Side-chain swaps in a minibinder against a Chloroflexota RNA polymerase sigma factor

The binder covered a long, mostly helical surface of an RNA polymerase sigma factor from Chloroflexota, where hydrophobic patches lay among charged and polar side chains. The starting design, a 63-residue minibinder, met this surface mainly through its first helix. All structures and effects on binding described here were computed, and none was measured.

Target sequence: MSESAATGAERSSADALLVARIRAGDDDAFEALMVRYQAPLFRYLRGLVGDYEHAQDLLQETFLRAFRSIASLDDPGLLRSWLYRIAHNQAISALRRRRLISWLPLTFSLNLSSPAPDRSAIEAARVEAALAHVPLAQRAPLLLHMVGGFSYAEVAALLQLSESSVRMRISRGRAAFRAAYGAEEGDYAP

Starting binder: MKKKLTKKEKKIIKTFRKTFKINKDKQDKSIKIFFQLLGIFLSKNIVDKKTIKEVLKEFFKKQ

Backbone model:
Amino acid sequence: MSESAATGAERSSADALLVARIRAGDDDAFEALMVRYQAPLFRYLRGLVGDYEHAQDLLQETFLRAFRSIASLDDPGLLRSWLYRIAHNQAISALRRRRLISWLPLTFSLNLSSPAPDRSAIEAARVEAALAHVPLAQRAPLLLHMVGGFSYAEVAALLQLSESSVRMRISRGRAAFRAAYGAEEGDYAP
Amino acid sequence: MKKKLTKKEKKIIKTFRKTFKINKDKQDKSIKIFFQLLGIFLSKNIVDKKTIKEVLKEFFKKQ
């Protein structure tokens, strides 16, 4: 029962209907797309770039580009991976431009808009700081797998890598994360 | 190079910003929980469904 084709067909069918409505000019359908995918895409972008405002800007650009190019999506059942590919490309382009223009170190900002101390926010920020120590080539496939829920094969297709390369990058990314996060764990108040 | 936005594109941006703002508190709480769980799963060698269930149970028990 858990392996039935109905589960895959239901997911693909919902995305396909959404895409068809958007292509017919239904403005409410694109809003529904944004509502559906905002949270998962924002989590991916936050993990990748680390800065709240930057991730918000990239998400906005992702939806704008999706709106402009959704007519060229060949398989509406692949809407989810297609959106992540746009988000990924926007983030990589932005991070590459930053390195070319500035030699300043990549900094992750904490979400400090809250006025009260928040243990949950501090713990989340430590995770984000450790992610910053993971090289980008490992961080993206790691987050696509762990945050996006993509299989190794799906990550490979999305990033145009071999599955063995994806496996290697995720393994190395976990090791780099653990090294950085373990240092923070061993000295909880550095 | 400045790219002109169509009326529909301006509406998309306006809708995005409104929706993002309305959902901010929920999203901020969800992201904190998500990154905390991500830290747990990345820092541990969790490979089976029983252990995953136990980790999730313990995490949400503390909430």

Every swap was in the binder. Each design was built on the current lead, initially the starting sequence, and compared with it.

(1) I12V+Q27N+Q36I left predicted binding about level, so the lead stood. The smaller valine still reached target F30, M34 and F67. Asparagine gave up the hydrogen bond to target Q38, and isoleucine those to target S120 and E123. New hydrogen bonds from binder T19 and K32 may have compensated.

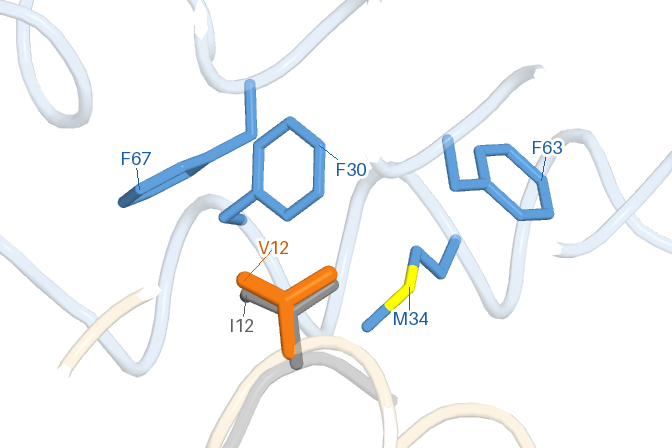
I12V near target F30, M34, F63 and F67, with the old side chain gray, the new one orange and target residues blue. In every panel, a dashed line is a polar contact in that particular model; the text goes by what most predictions agree on, which may be fewer bonds.

(2) I12W+I13H+F35D brought a large predicted loss, and the binder could not be placed reliably. F35 had lain against target A124, V127 and L131, beside E128, an unpromising place for a negative charge. Tryptophan may also have crowded the patch at target F30 and F67.

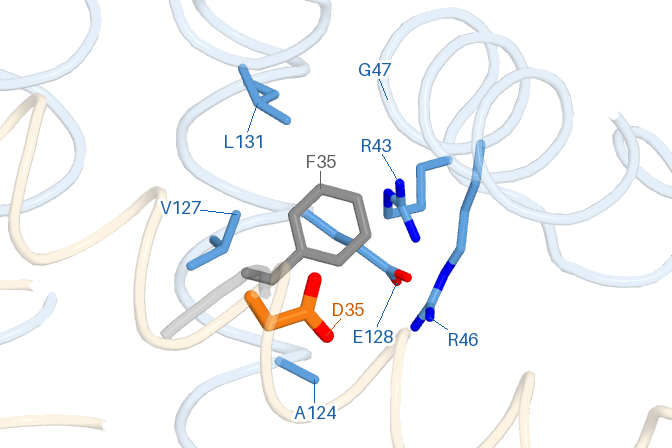
F35D with target R46, A124, V127, E128 and L131.

(3) F16M+Q36E+N45S also gave a large predicted loss. Methionine retained target L59, Q60 and F63 but not Q56, and binder Q27 lost its hold on target Q38 and F42. Glutamate lost the hydrogen bonds of Q36 and sat against target E123, where like charges may have repelled. Position 45 remained peripheral.

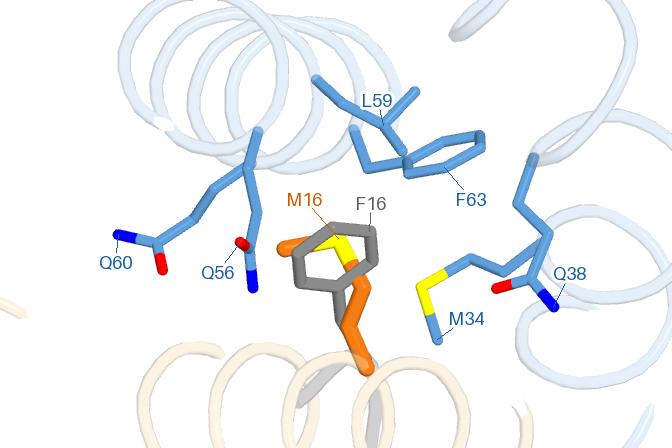
F16M with target Q56, L59, Q60 and F63.

(4) With I12L+L42E+K44Q, the predicted loss was large and the binder shifted. Glutamate formed a salt bridge with target R174 but abandoned the leucine's packing on target L142, M146 and F177, probably a poor exchange. Position 12 added target L64, while position 44 had no lasting contact before or after.

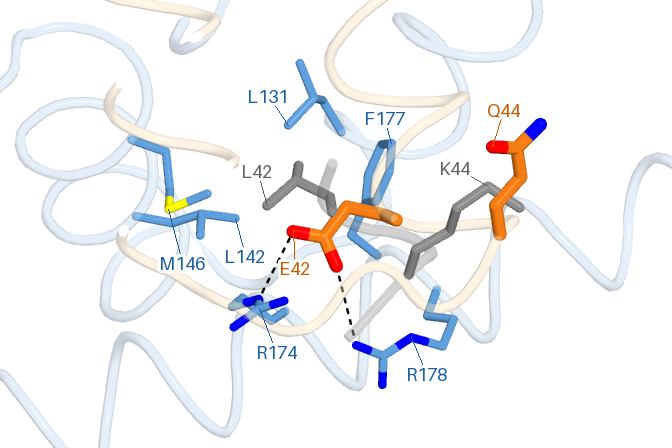
L42E+K44Q with target L142, M146, R174 and F177.

(5) E9D+L42Y+K44R produced a large predicted loss and no dependable complex. E9 had formed a salt bridge with target R68 while resting on target L64 and F67. The shorter aspartate may have fallen short, or tyrosine may have been too bulky for the leucine's site.

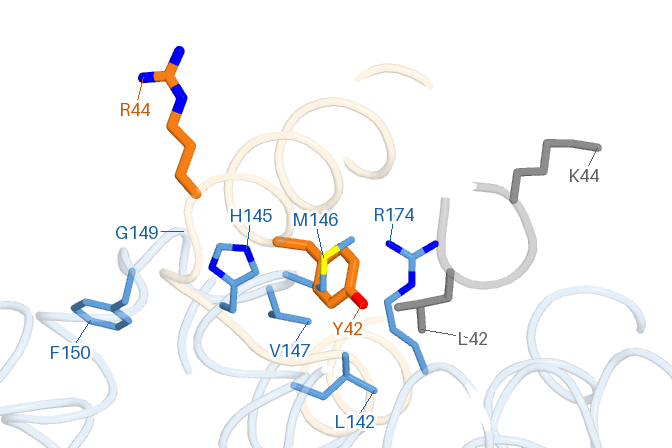
L42Y+K44R, overlaid on the lead's pose, with target L142, M146, V147 and R174.

(6) K3Y+F16S+F35Q led to a large predicted loss, with the binding mode unresolved. K3 had made no steady contact, so the likelier cause was the replacement of two well-packed rings by smaller polar groups, at target L59 and F63 and at target V127 and L131.

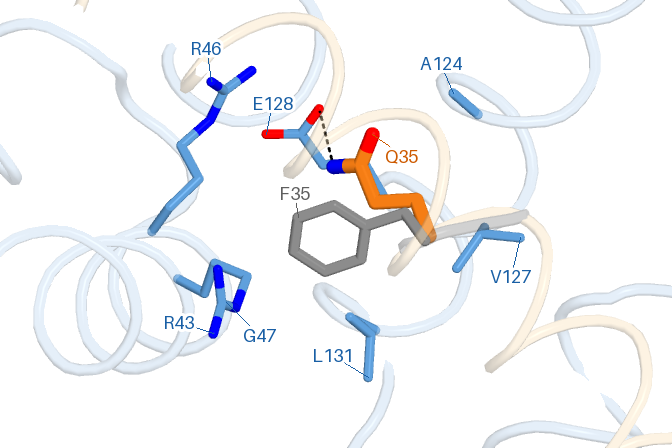
F35Q with target R46, A124, V127, E128 and L131.

(7) Q27Y+F34L+K49P gave a predicted gain and became the current lead. Tyrosine kept the hydrogen bond to target Q38 and the packing on target F42, and added target A39. Leucine covered target R43 and V147 as phenylalanine had. Proline, which suits the start of a helix, settled on target H145 and M146, where lysine had found no stable partner. The added packing plausibly helped, although no swap was tested alone.

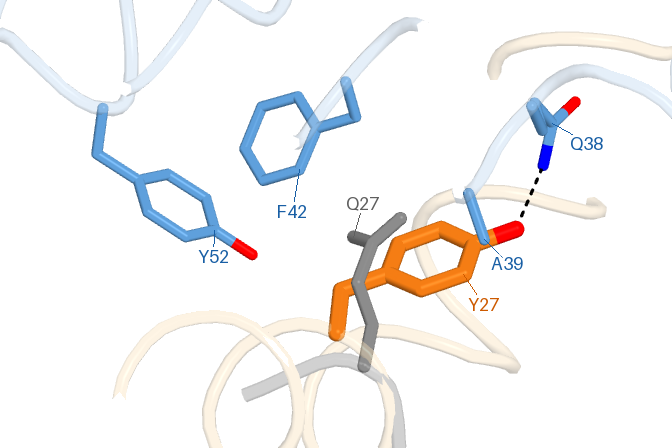
Q27Y with target Q38, A39, F42 and Y52.

(8) I12V+F20M+S43I made no appreciable predicted difference and was not kept. Valine again preserved the contacts at position 12. Methionine held target F42, Y52 and Q56, trading L59 for Q38, and isoleucine extended position 43 from target Y181 to F177.

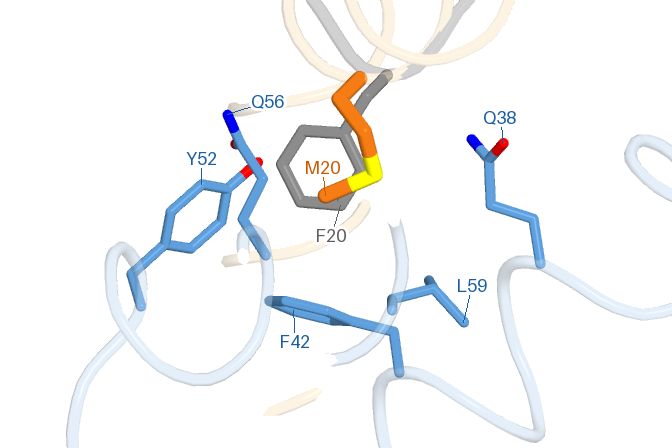
F20M with target Q38, F42, Y52, Q56 and L59.

(9) Predicted binding was essentially unchanged by F16Y+R17Q+F60Q, and the lead remained. Tyrosine reproduced the ring's packing and added a hydrogen bond to the backbone of target Q56, while binder T19 lost its bond to target Q38. Glutamine replaced arginine in bonding to target Q60. Binder position 60 only grazed the target either way.

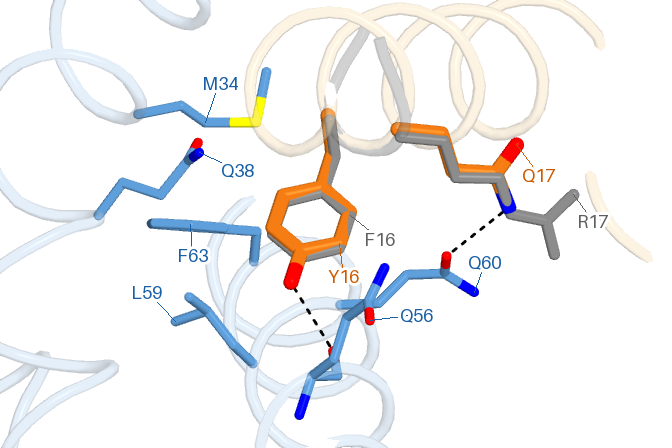
F16Y+R17Q with target Q38, Q56, L59, Q60 and F63.

(10) F35Y+F41S+N45D was neutral in the prediction and was set aside. Tyrosine left target R46 and G47 but stayed on A124, V127, E128 and L131, suggesting that these mattered more. Serine exchanged packing on target M146 for a backbone hydrogen bond to target R174. Aspartate formed a salt bridge with that arginine, replacing hydrogen bonds to it and target R178.

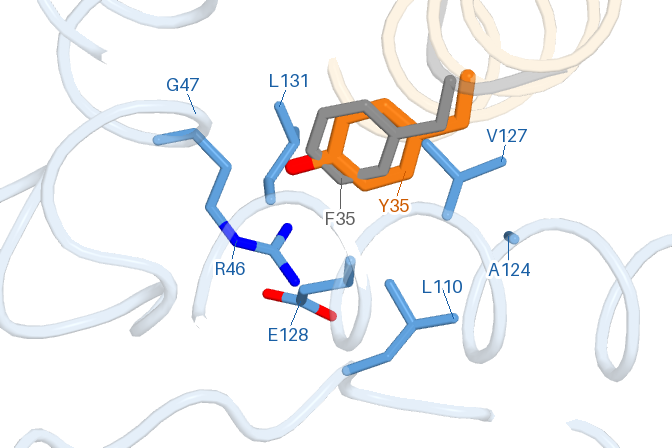
F35Y with target R46, G47, A124, V127, E128 and L131.

(11) E9N+L42M+S43L caused a large predicted loss, leaving no credible placement. Neutral asparagine could not sustain the salt bridge to target R68, and methionine may have fitted target L142 and F177 less well than leucine. The part played by position 43, formerly on target Y181, was unclear.

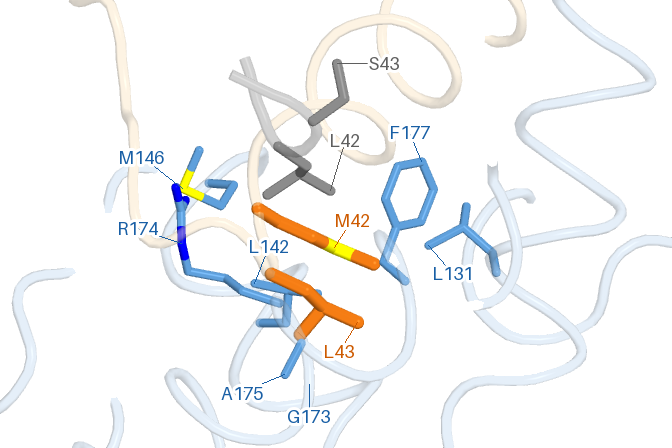
L42M+S43L, superposed on the lead's pose, with target L142, M146, R174 and F177.

(12) For K3N+E9M+F41M, the predicted loss was large and the complex uncertain. K3 had been free of the target, and position 41, on target M146, had already accepted serine. Removal of the glutamate facing target R68 was therefore the main suspect.

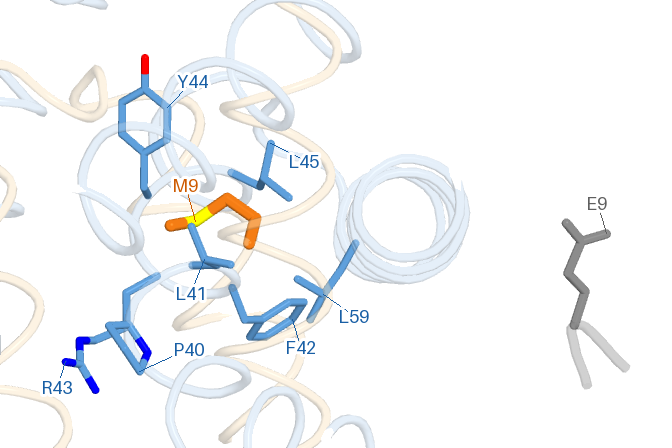
E9M, superposed on the lead's pose, with target F42, R43, Y44 and L59.

(13) F16Y+D28N+F41Y yielded neither a predicted gain nor a loss, and was not adopted. Y16 again bonded to the backbone of target Q56. Position 28 still only brushed target Y52, and Y41 left target M146 for a backbone hydrogen bond to target R174.

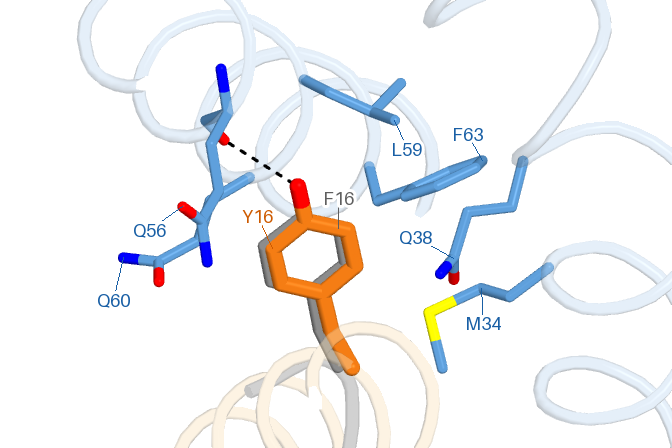
F16Y with target Q38, Q56, L59, Q60 and F63.

(14) E9T+K32R+L42F resulted in a large predicted loss. Threonine lost the salt bridge to target R68 and scarcely reached target L64 and F67, whereas arginine maintained the lysine's salt bridge to target D118. Phenylalanine retained the leucine's packing partners but not its backbone hydrogen bond to target R178. Position 9 showed the clearest damage, though position 42 could have contributed.

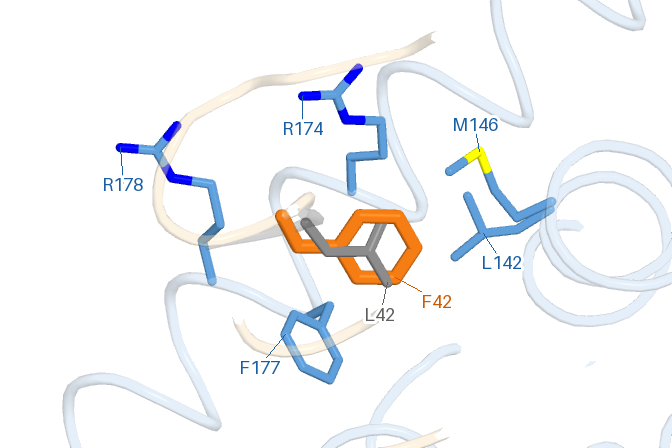
L42F with target L142, M146, R174, F177 and R178.

(15) I13F+L38Y+S43K incurred a large predicted loss. The swapped positions stayed on target Q60, V147 and Y181, respectively, and F13 added target L64, so their own contacts did not explain it. The larger side chains may have disturbed the helix's seating, since binder F16 and T19 lost target Q38 and binder Y27 lost target F42.

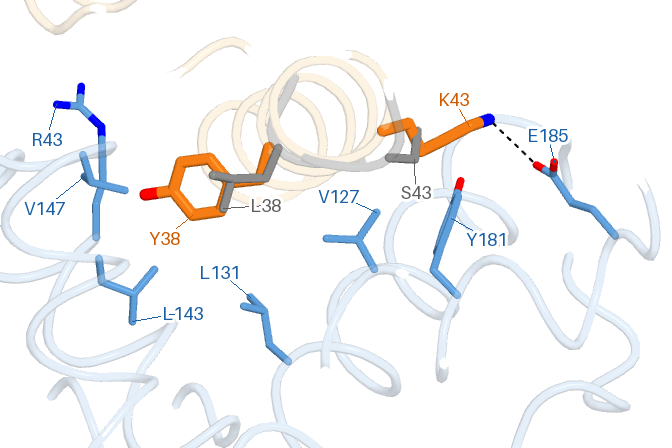
L38Y+S43K with target R43, L143, V147 and Y181.

(16) F16D+F20Y+F60Y gave a large predicted loss without a trustworthy arrangement. Aspartate put a charge where a ring had covered target L59 and F63, probably the costliest change. An effect of the added hydroxyls, at position 20 near target F42 and Y52 or at peripheral position 60, could not be excluded.

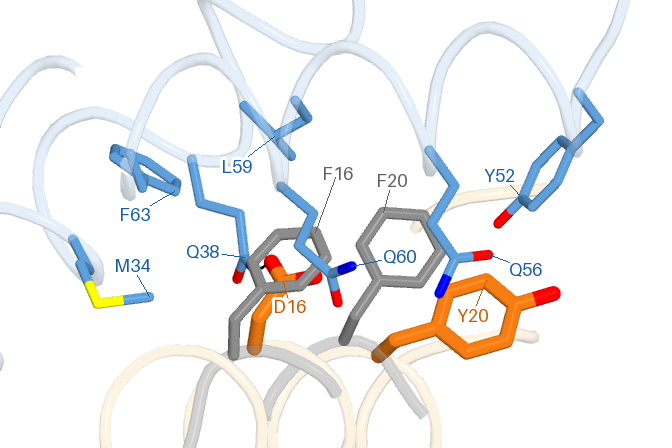
F16D+F20Y with target Y52, Q56, L59, Q60 and F63.

(17) T19N+Q36I+V47D delivered a predicted gain and was carried forward. Valine in the binder's loop had merely skimmed target R174; aspartate formed a salt bridge with it and hydrogen bonds to target H145 and Y152. Asparagine lost the bond to target Q38, and position 36 stayed on target S120. The aspartate was thus the likeliest contributor, though it was not isolated.

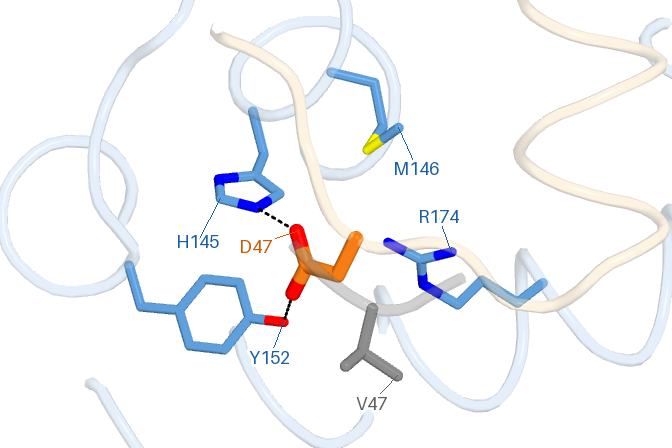
V47D with target H145, M146, Y152 and R174.

Design 17 was the best overall. It carried T19N+Q27Y+F34L+Q36I+V47D+K49P, with a large predicted gain over the start and a confidently modelled interface.

Final binder: MKKKLTKKEKKIIKTFRKNFKINKDKYDKSIKILFILLGIFLSKNIDDPKTIKEVLKEFFKKQ

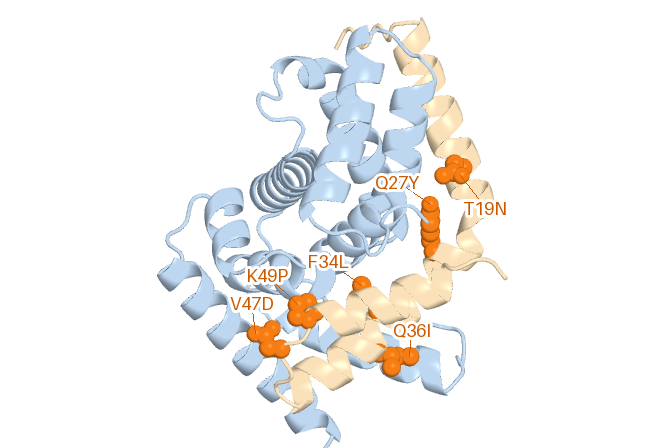
The final complex, with the target pale blue, the binder pale orange and side chains that differ from the start as orange spheres.

The predictions favored a row of hydrophobic side chains along the binder's first helix. Aromatic rings suited position 16, on target L59 and F63, and position 35, on target V127 and L131, with either phenylalanine or tyrosine accepted. Isoleucine or valine served at position 12, and phenylalanine or methionine at 20. Binder E9, paired with target R68, and binder L42, on target L142, M146 and F177, appeared best left alone: every design altering either had a large predicted loss, although always alongside other swaps.

The predicted gains came with tyrosine at binder position 27, by target Q38 and F42, proline at 49, on target H145 and M146, and aspartate at 47, facing target H145, Y152 and R174. The models argued against small polar or acidic residues at binder positions 16 and 35 and, less directly, against added bulk at 13 and 38. Acidic side chains were favored where they met a target arginine without displacing hydrophobic packing.